Minibinder design against a Bacillales flavodoxin

The target is a flavodoxin from Bacillales, a small flavin-carrying electron transfer protein.

Target sequence: MAKIVIAYASMSGNTEEIADLLKESIVPFEHEIEVLEIEQMDVNDLLDYDGILIGSYTWGDGDLPYETDDFYEDLLTLDLTGKKAAVFGSGDHAYPKFCAAVDLLEERLKECNAELIQDGLKVELTPETQEEIDHCVDFAVNFASKIGD

Starting design, an 81-residue helical minibinder: QPFRSFARAFREALAEGNVRRALIIAYVMLRYGLLEEMGITAEELRRAIELYRENREEERSFAKIYERLKAALEEMEREEQ

Here is the predicted structure of the unmutated complex.
Amino acid sequence: MAKIVIAYASMSGNTEEIADLLKESIVPFEHEIEVLEIEQMDVNDLLDYDGILIGSYTWGDGDLPYETDDFYEDLLTLDLTGKKAAVFGSGDHAYPKFCAAVDLLEERLKECNAELIQDGLKVELTPETQEEIDHCVDFAVNFASKIGD
Amino acid sequence: QPFRSFARAFREALAEGNVRRALIIAYVMLRYGLLEEMGITAEELRRAIELYRENREEERSFAKIYERLKAALEEMEREEQ
Repeated sequence: MAKIVIAYASMSGNTEEIADLLKESIVPFEHEIEVLEIEQMDVNDLLDYDGILIGSYTWGDGDLPYETDDFYEDLLTLDLTGKKAAVFGSGDHAYPKFCAAVDLLEERLKECNAELIQDGLKVELTPETQEEIDHCVDFAVNFASKIGD
Repeated sequence: QPFRSFARAFREALAEGNVRRALIIAYVMLRYGLLEEMGITAEELRRAIELYRENREEERSFAKIYERLKAALEEMEREEQ
């Protein structure tokens, strides 16, 4: 049994829907799981978890949303050695920097010494096709299985 | 076996009235070819699907999950003939 956090930022509900699908796919592994909004959390809360899933949408020209600014900057104050992490996010291929927030968060987590145990999950808007849904399910299952190691 | 608790989690979700959770767990088992191995019966799956239809909510990602579980149920029922 491990302790997992899903920490996300969402504006129109897209990233929240992804986070919920990930949570529900992880539930049957019987880990402890919490879902938190980045805007409302203390970055030091991450130190309490074995597995860290961070999710965000991409804003503007490939930017993190402004409500994540403090969280993103404050991550540099943490040492996440021994923590297993992965990143997910919502984007829109109508814009040139598809899901760039995922890339930014992955790089920041590496700077904090977290172990990124799988590739980031990048979803166009919400997961609606079977392929998109299966990608989300596989991402969740792979993460939950590796945390149990 | 990383999936050992999935059947129990499915049944617990149904018992709690959390039909959406139960169907998502069933979908994960379907995705990995585990429904029969985990002992999920057509009757159990049919009951969960029927309960969801009674409480129908619009969720874009869930519509595809629901379609796949209905198809799986039809196949399971066909094989029982």

The site covers two target helices and their adjoining loops. Acidic residues, including Glu17, Glu30, Asp134 and Asp138, surround the nonpolar Pro28, Phe29, Ile133, Val137 and Val141. All structures and outcomes here are computed, so every statement about binding is a prediction. Each trial makes replacements in the template, the best binder so far, and is compared with it.

Trial 1. F6L, in the binder's first helix, weakens the modelled interaction. Phe6 lies against the target's Pro28 and Phe29, whereas leucine reaches only Pro28. The larger ring probably covers this nonpolar patch better, and it stays.

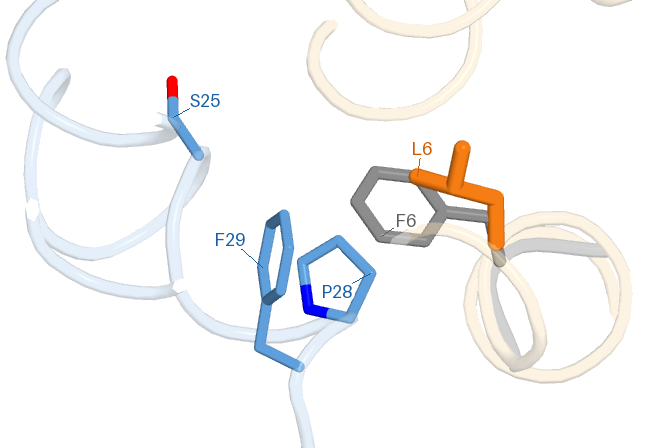
F6L near target Ser25, Pro28 and Phe29, with the old side chain gray, the new one orange and target residues blue. These views use one predicted model apiece and draw its polar contacts as dashes; some don't hold up in repeat predictions, and the text doesn't count them.

Trial 2. Y32K, in the second helix, ranks lower and is dropped. Tyr32 hydrogen bonds to the target's Asp138 and covers Val141. Lysine only grazes Val141 and forms no salt bridge, so a positive charge seems a poor substitute for the ring, even beside an acid.

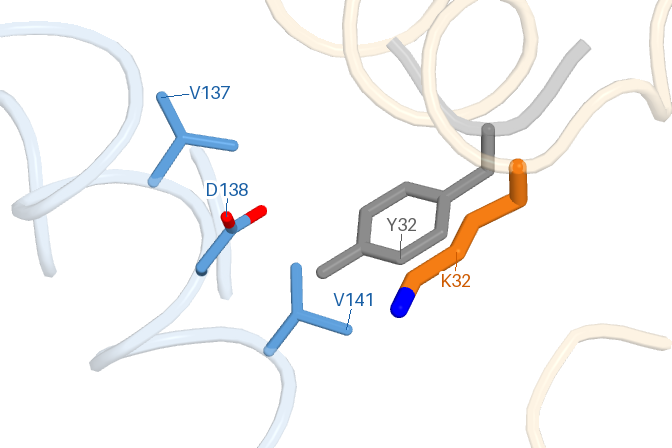
Y32K with target Val137, Asp138 and Val141.

Trial 3. A9R leaves the ranking about level. Alanine and arginine both rest against the target's Pro28, and the longer side chain finds no acidic partner. The template keeps Ala9.

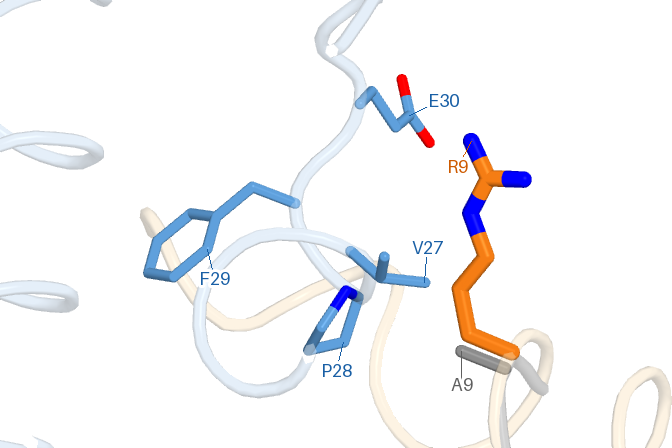
A9R with target Pro28, Phe29 and Glu30.

Trial 4. With R60P, in the fifth helix, the modelled interaction gets stronger. Proline stays against the target's Glu128 but gives up arginine's salt bridge to it, while binder Glu59 comes to touch target Glu17. These contacts do not clearly explain the gain, though proline may steady the start of the helix. This design becomes the template.

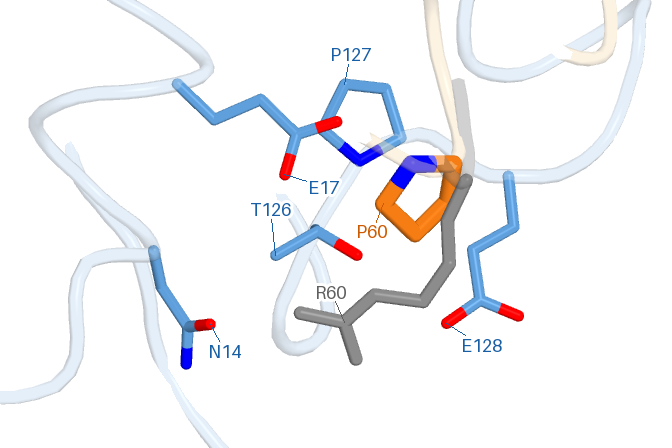
R60P with target Glu17, Thr126, Pro127 and Glu128.

Trial 5. F3W, I24L and P60F together rank lower. Binder positions 3 and 60 still touch the target's Val141 and Glu128, and Leu24 adds Leu21 and Ser25 to its contact with Glu24. However, binder Tyr27 leaves target Ile133 and Val137. The new side chains may disturb the fit, but none can be singled out, and none is kept.

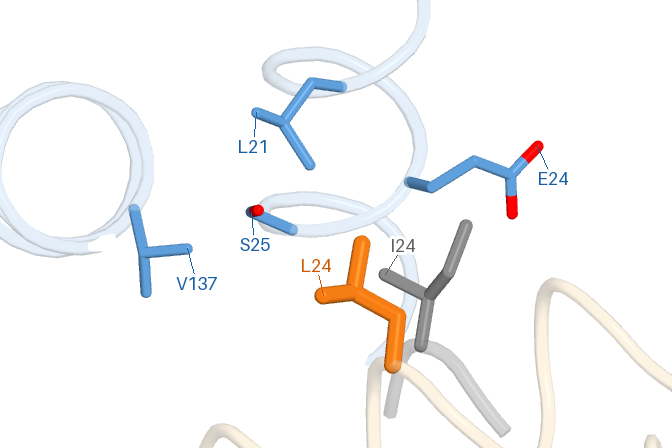
I24L with target Leu21, Glu24 and Ser25.

Trial 6. Combining S5V, A9V and R31Y gives a weaker modelled interaction. Both valines touch the target's Pro28, but Ser5's hydrogen bond to its backbone is gone. Tyr31 lies against target Asp134 and Asp138 without arginine's salt bridges. Either polar loss could contribute, and the template stands.

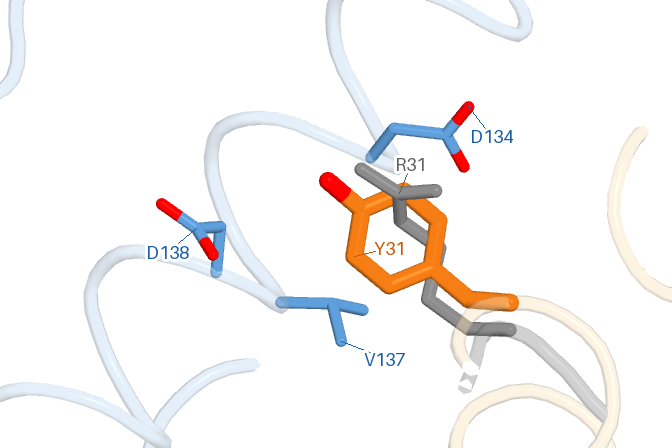
R31Y with target Asp134, Val137 and Asp138.

Trial 7. R31H makes little difference to the ranking. Histidine stays against the target's Asp134 and hydrogen bonds to Asp138, suggesting that a hydrogen bond donor can stand in for the salt bridges. Arg31 remains.

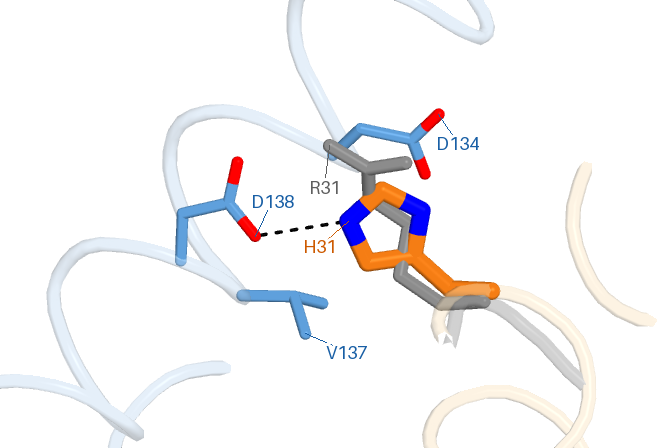
R31H with target Asp134, Val137 and Asp138.

Trial 8. R31D ranks far lower and is discarded. Where arginine pairs with the target's Asp134 and Asp138, aspartate brings a negative charge close to both. Since histidine is tolerated, repulsion is a likelier cause than the missing salt bridges alone.

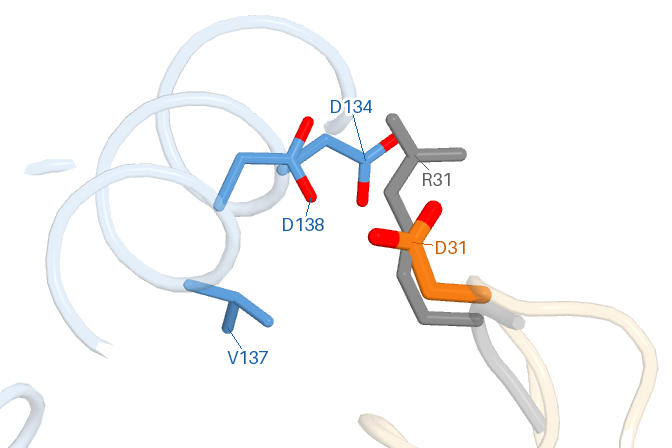
R31D with target Asp134, Val137 and Asp138.

Trial 9. After R8K, in the first helix, the modelled interaction is much the same. Lysine preserves the salt bridge to the target's Glu30, so either basic residue appears to serve. The template retains Arg8.

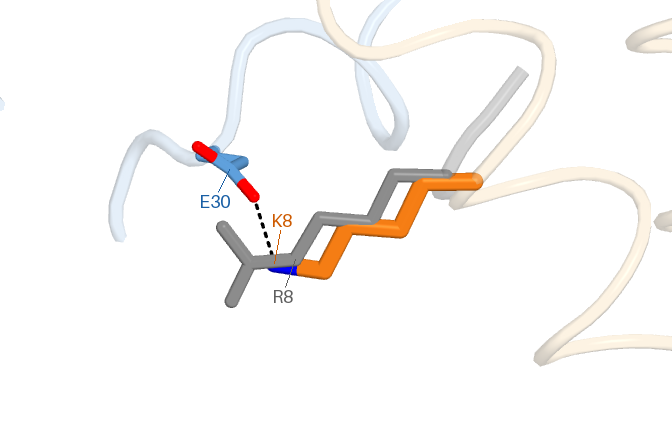
R8K with target Glu30.

Trial 10. S5N, V19A and R68V jointly leave the ranking about where it was. Binder position 19 has no lasting target contact either way. Asn5 and Val68 still touch the target's Glu30 and Gln130, but the hydrogen bonds to the Pro28 backbone and Gln130 disappear. Those bonds look dispensable, although the set is not adopted.

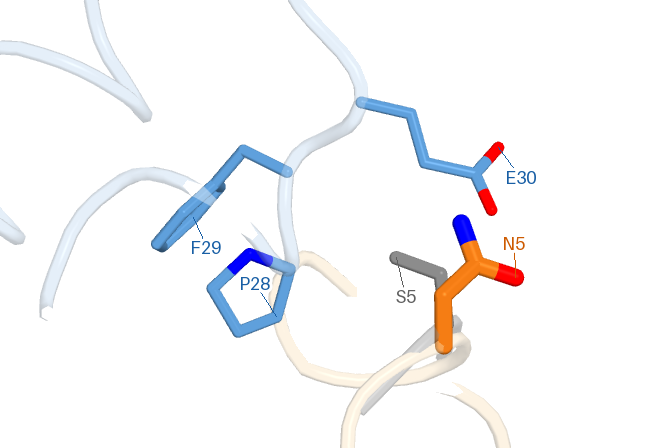
S5N with target Pro28, Phe29 and Glu30.

Trial 11. Y32F ranks about level with the template. Phenylalanine loses the hydrogen bond to the target's Asp138 but lies against both it and Val141. Read alongside Y32K, this suggests that the ring matters more than the hydroxyl. Tyr32 stays.

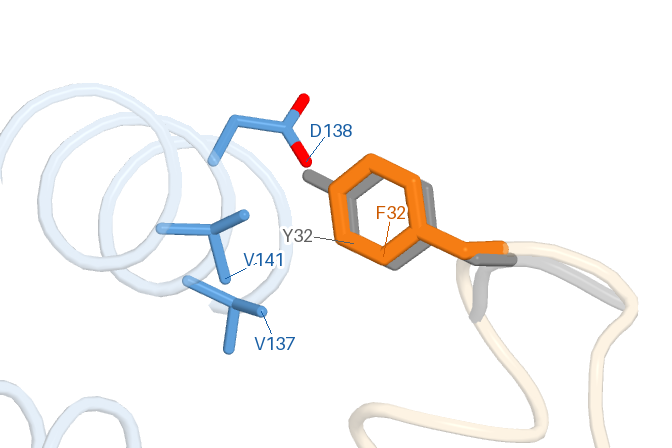
Y32F with target Val137, Asp138 and Val141.

Trial 12. S61Y, in the fifth helix, has little effect on the modelled interaction. Ser61 hydrogen bonds to the target's Glu17 and Pro127 backbone. Tyrosine instead bonds to Asp20 and lies against Glu17, Leu21 and Ile133, while binder Tyr27 loses Ile133 and Val137. Gains and losses may cancel, and serine is kept.

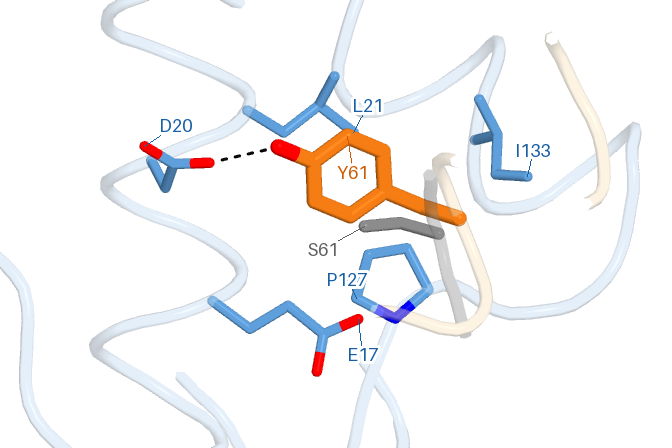
S61Y with target Glu17, Asp20, Leu21, Pro127 and Ile133.

Trial 13. R8Q, A9Q and I65K together rank far lower. The original residues pair with the target's Glu30 and touch Pro28 and Ile133, respectively, but the variant cannot be placed reliably on the target. Putting a charge beside nonpolar Ile133 is one possible cause, which this combination cannot establish. All three are dropped.

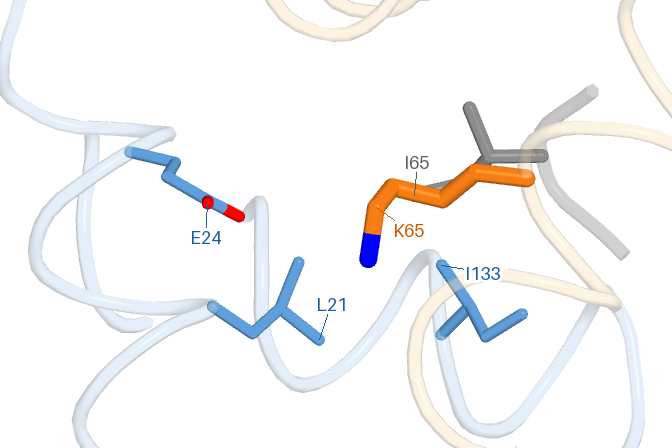
I65K with target Leu21, Glu24 and Ile133.

Trial 14. S61G leaves the modelled interaction essentially unchanged. Glycine loses serine's hydrogen bonds and only brushes the target's Pro127, Glu128 and Ile133. With tyrosine also tolerated, this position seems permissive. The template is unaltered.

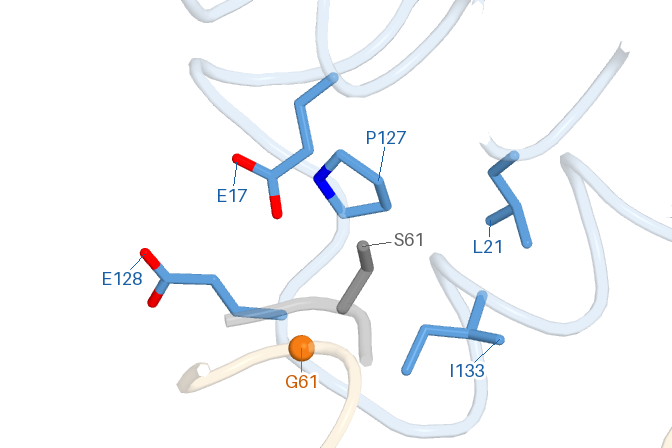
S61G with target Glu17, Pro127, Glu128 and Ile133.

Trial 15. With E12H, I24N and E59N, the modelled interaction is much weaker. His12 removes a like-charge approach to the target's Glu30, Asn24 still touches Glu24, and Asn59 hardly reaches Glu17. Binder Arg21, Tyr27 and Val28 lose close contact with target Glu24, Ile133 and Val137, respectively. The second helix may sit less well, but the responsible replacement is unknown, and none is retained.

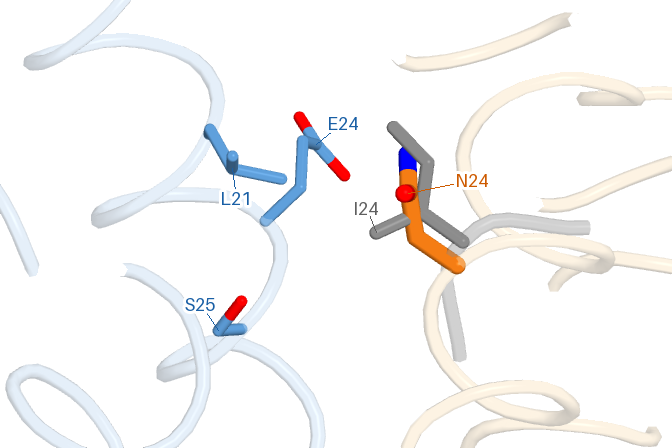
I24N with target Leu21, Glu24 and Ser25.

Trial 16. R68P ranks about the same. Arginine's hydrogen bond to the target's Gln130 goes and proline scarcely touches that residue, while the backbone of binder Lys64 bonds to it instead. As in trial 10, Arg68 appears nonessential, though it remains.

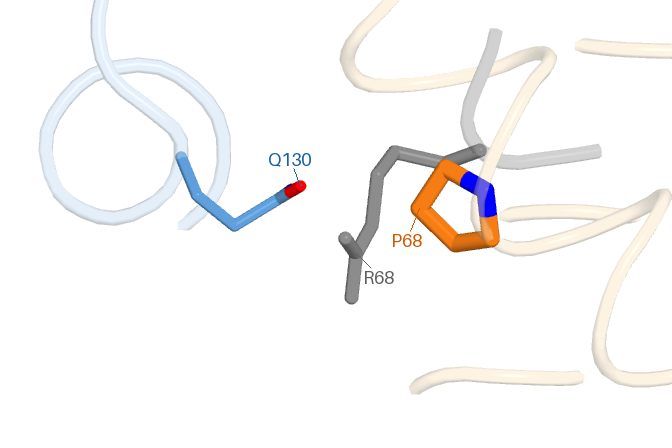
R68P with target Gln130.

Trial 17. I24T, E59S and K64T together strengthen the modelled interaction. Thr24 touches the target's Ser25 as well as Glu24. Thr64 keeps lysine's contact with Ile133 and adds a hydrogen bond to the Glu128 backbone. Ser59 largely withdraws from target Glu17, which gains a salt bridge with binder Arg20. Closer fit and less crowding of acids are plausible reasons, although the contributions cannot be separated. All three enter the template.

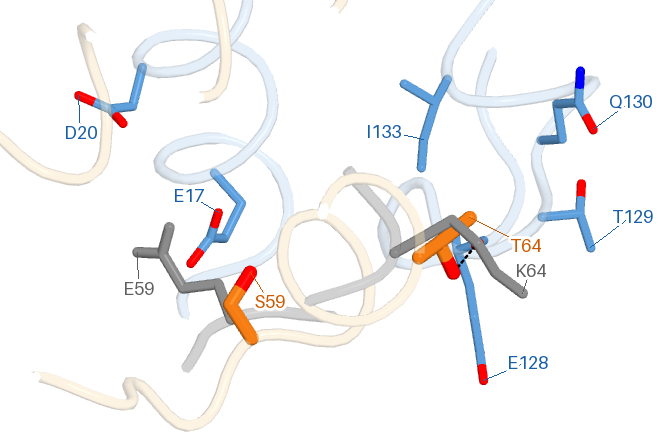
K64T and E59S with target Glu17, Asp20, Glu128 and Ile133.

Trial 18. R31H, R56G and R68V produce no clear change in rank. His31 trades salt bridges for hydrogen bonds to the target's Asp134 and Asp138, and Val68 touches Gln130 without bonding to it. Loop position 56 has no lasting target contact before or after. This agrees with trials 7 and 10, and the template stands.

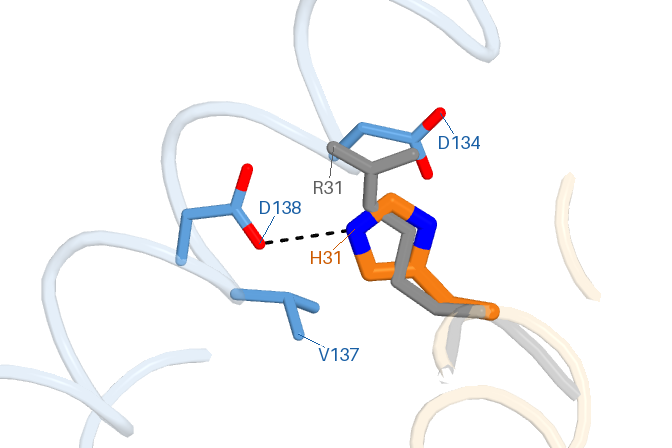
R31H with target Asp134, Val137 and Asp138.

The best design comes from trial 17 and carries I24T, E59S, R60P and K64T. It ranks far higher than the start, with a confidently predicted interface.

Final sequence: QPFRSFARAFREALAEGNVRRALTIAYVMLRYGLLEEMGITAEELRRAIELYRENREESPSFATIYERLKAALEEMEREEQ

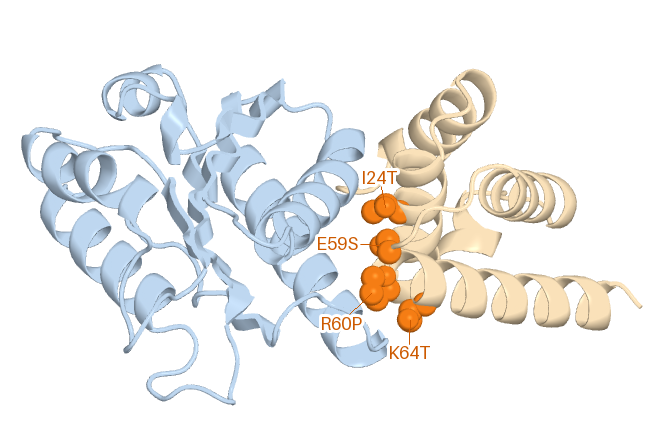
The final complex, with the target pale blue, the binder pale orange and side chains that differ from the start as orange spheres.

The predictions favor aromatic rings at binder positions 6 and 32, over the target's Pro28–Phe29 patch and Val141. Between them, binder Tyr27, Val28 and Ile65 cover target Ile133 and Val137, though none of the three is tested alone. Facing the target's acids, the predictions favor arginine or histidine at binder position 31 and accept arginine or lysine at 8, while binder Arg20 and Arg21 supply further salt bridges. Proline is preferred at 60, and Thr24, Ser59 and Thr64 are supported as a set. Positions 9, 61 and 68 allow some variety. Above all, the predictions argue against an acid at 31, and also against leucine at 6 or lysine at 32.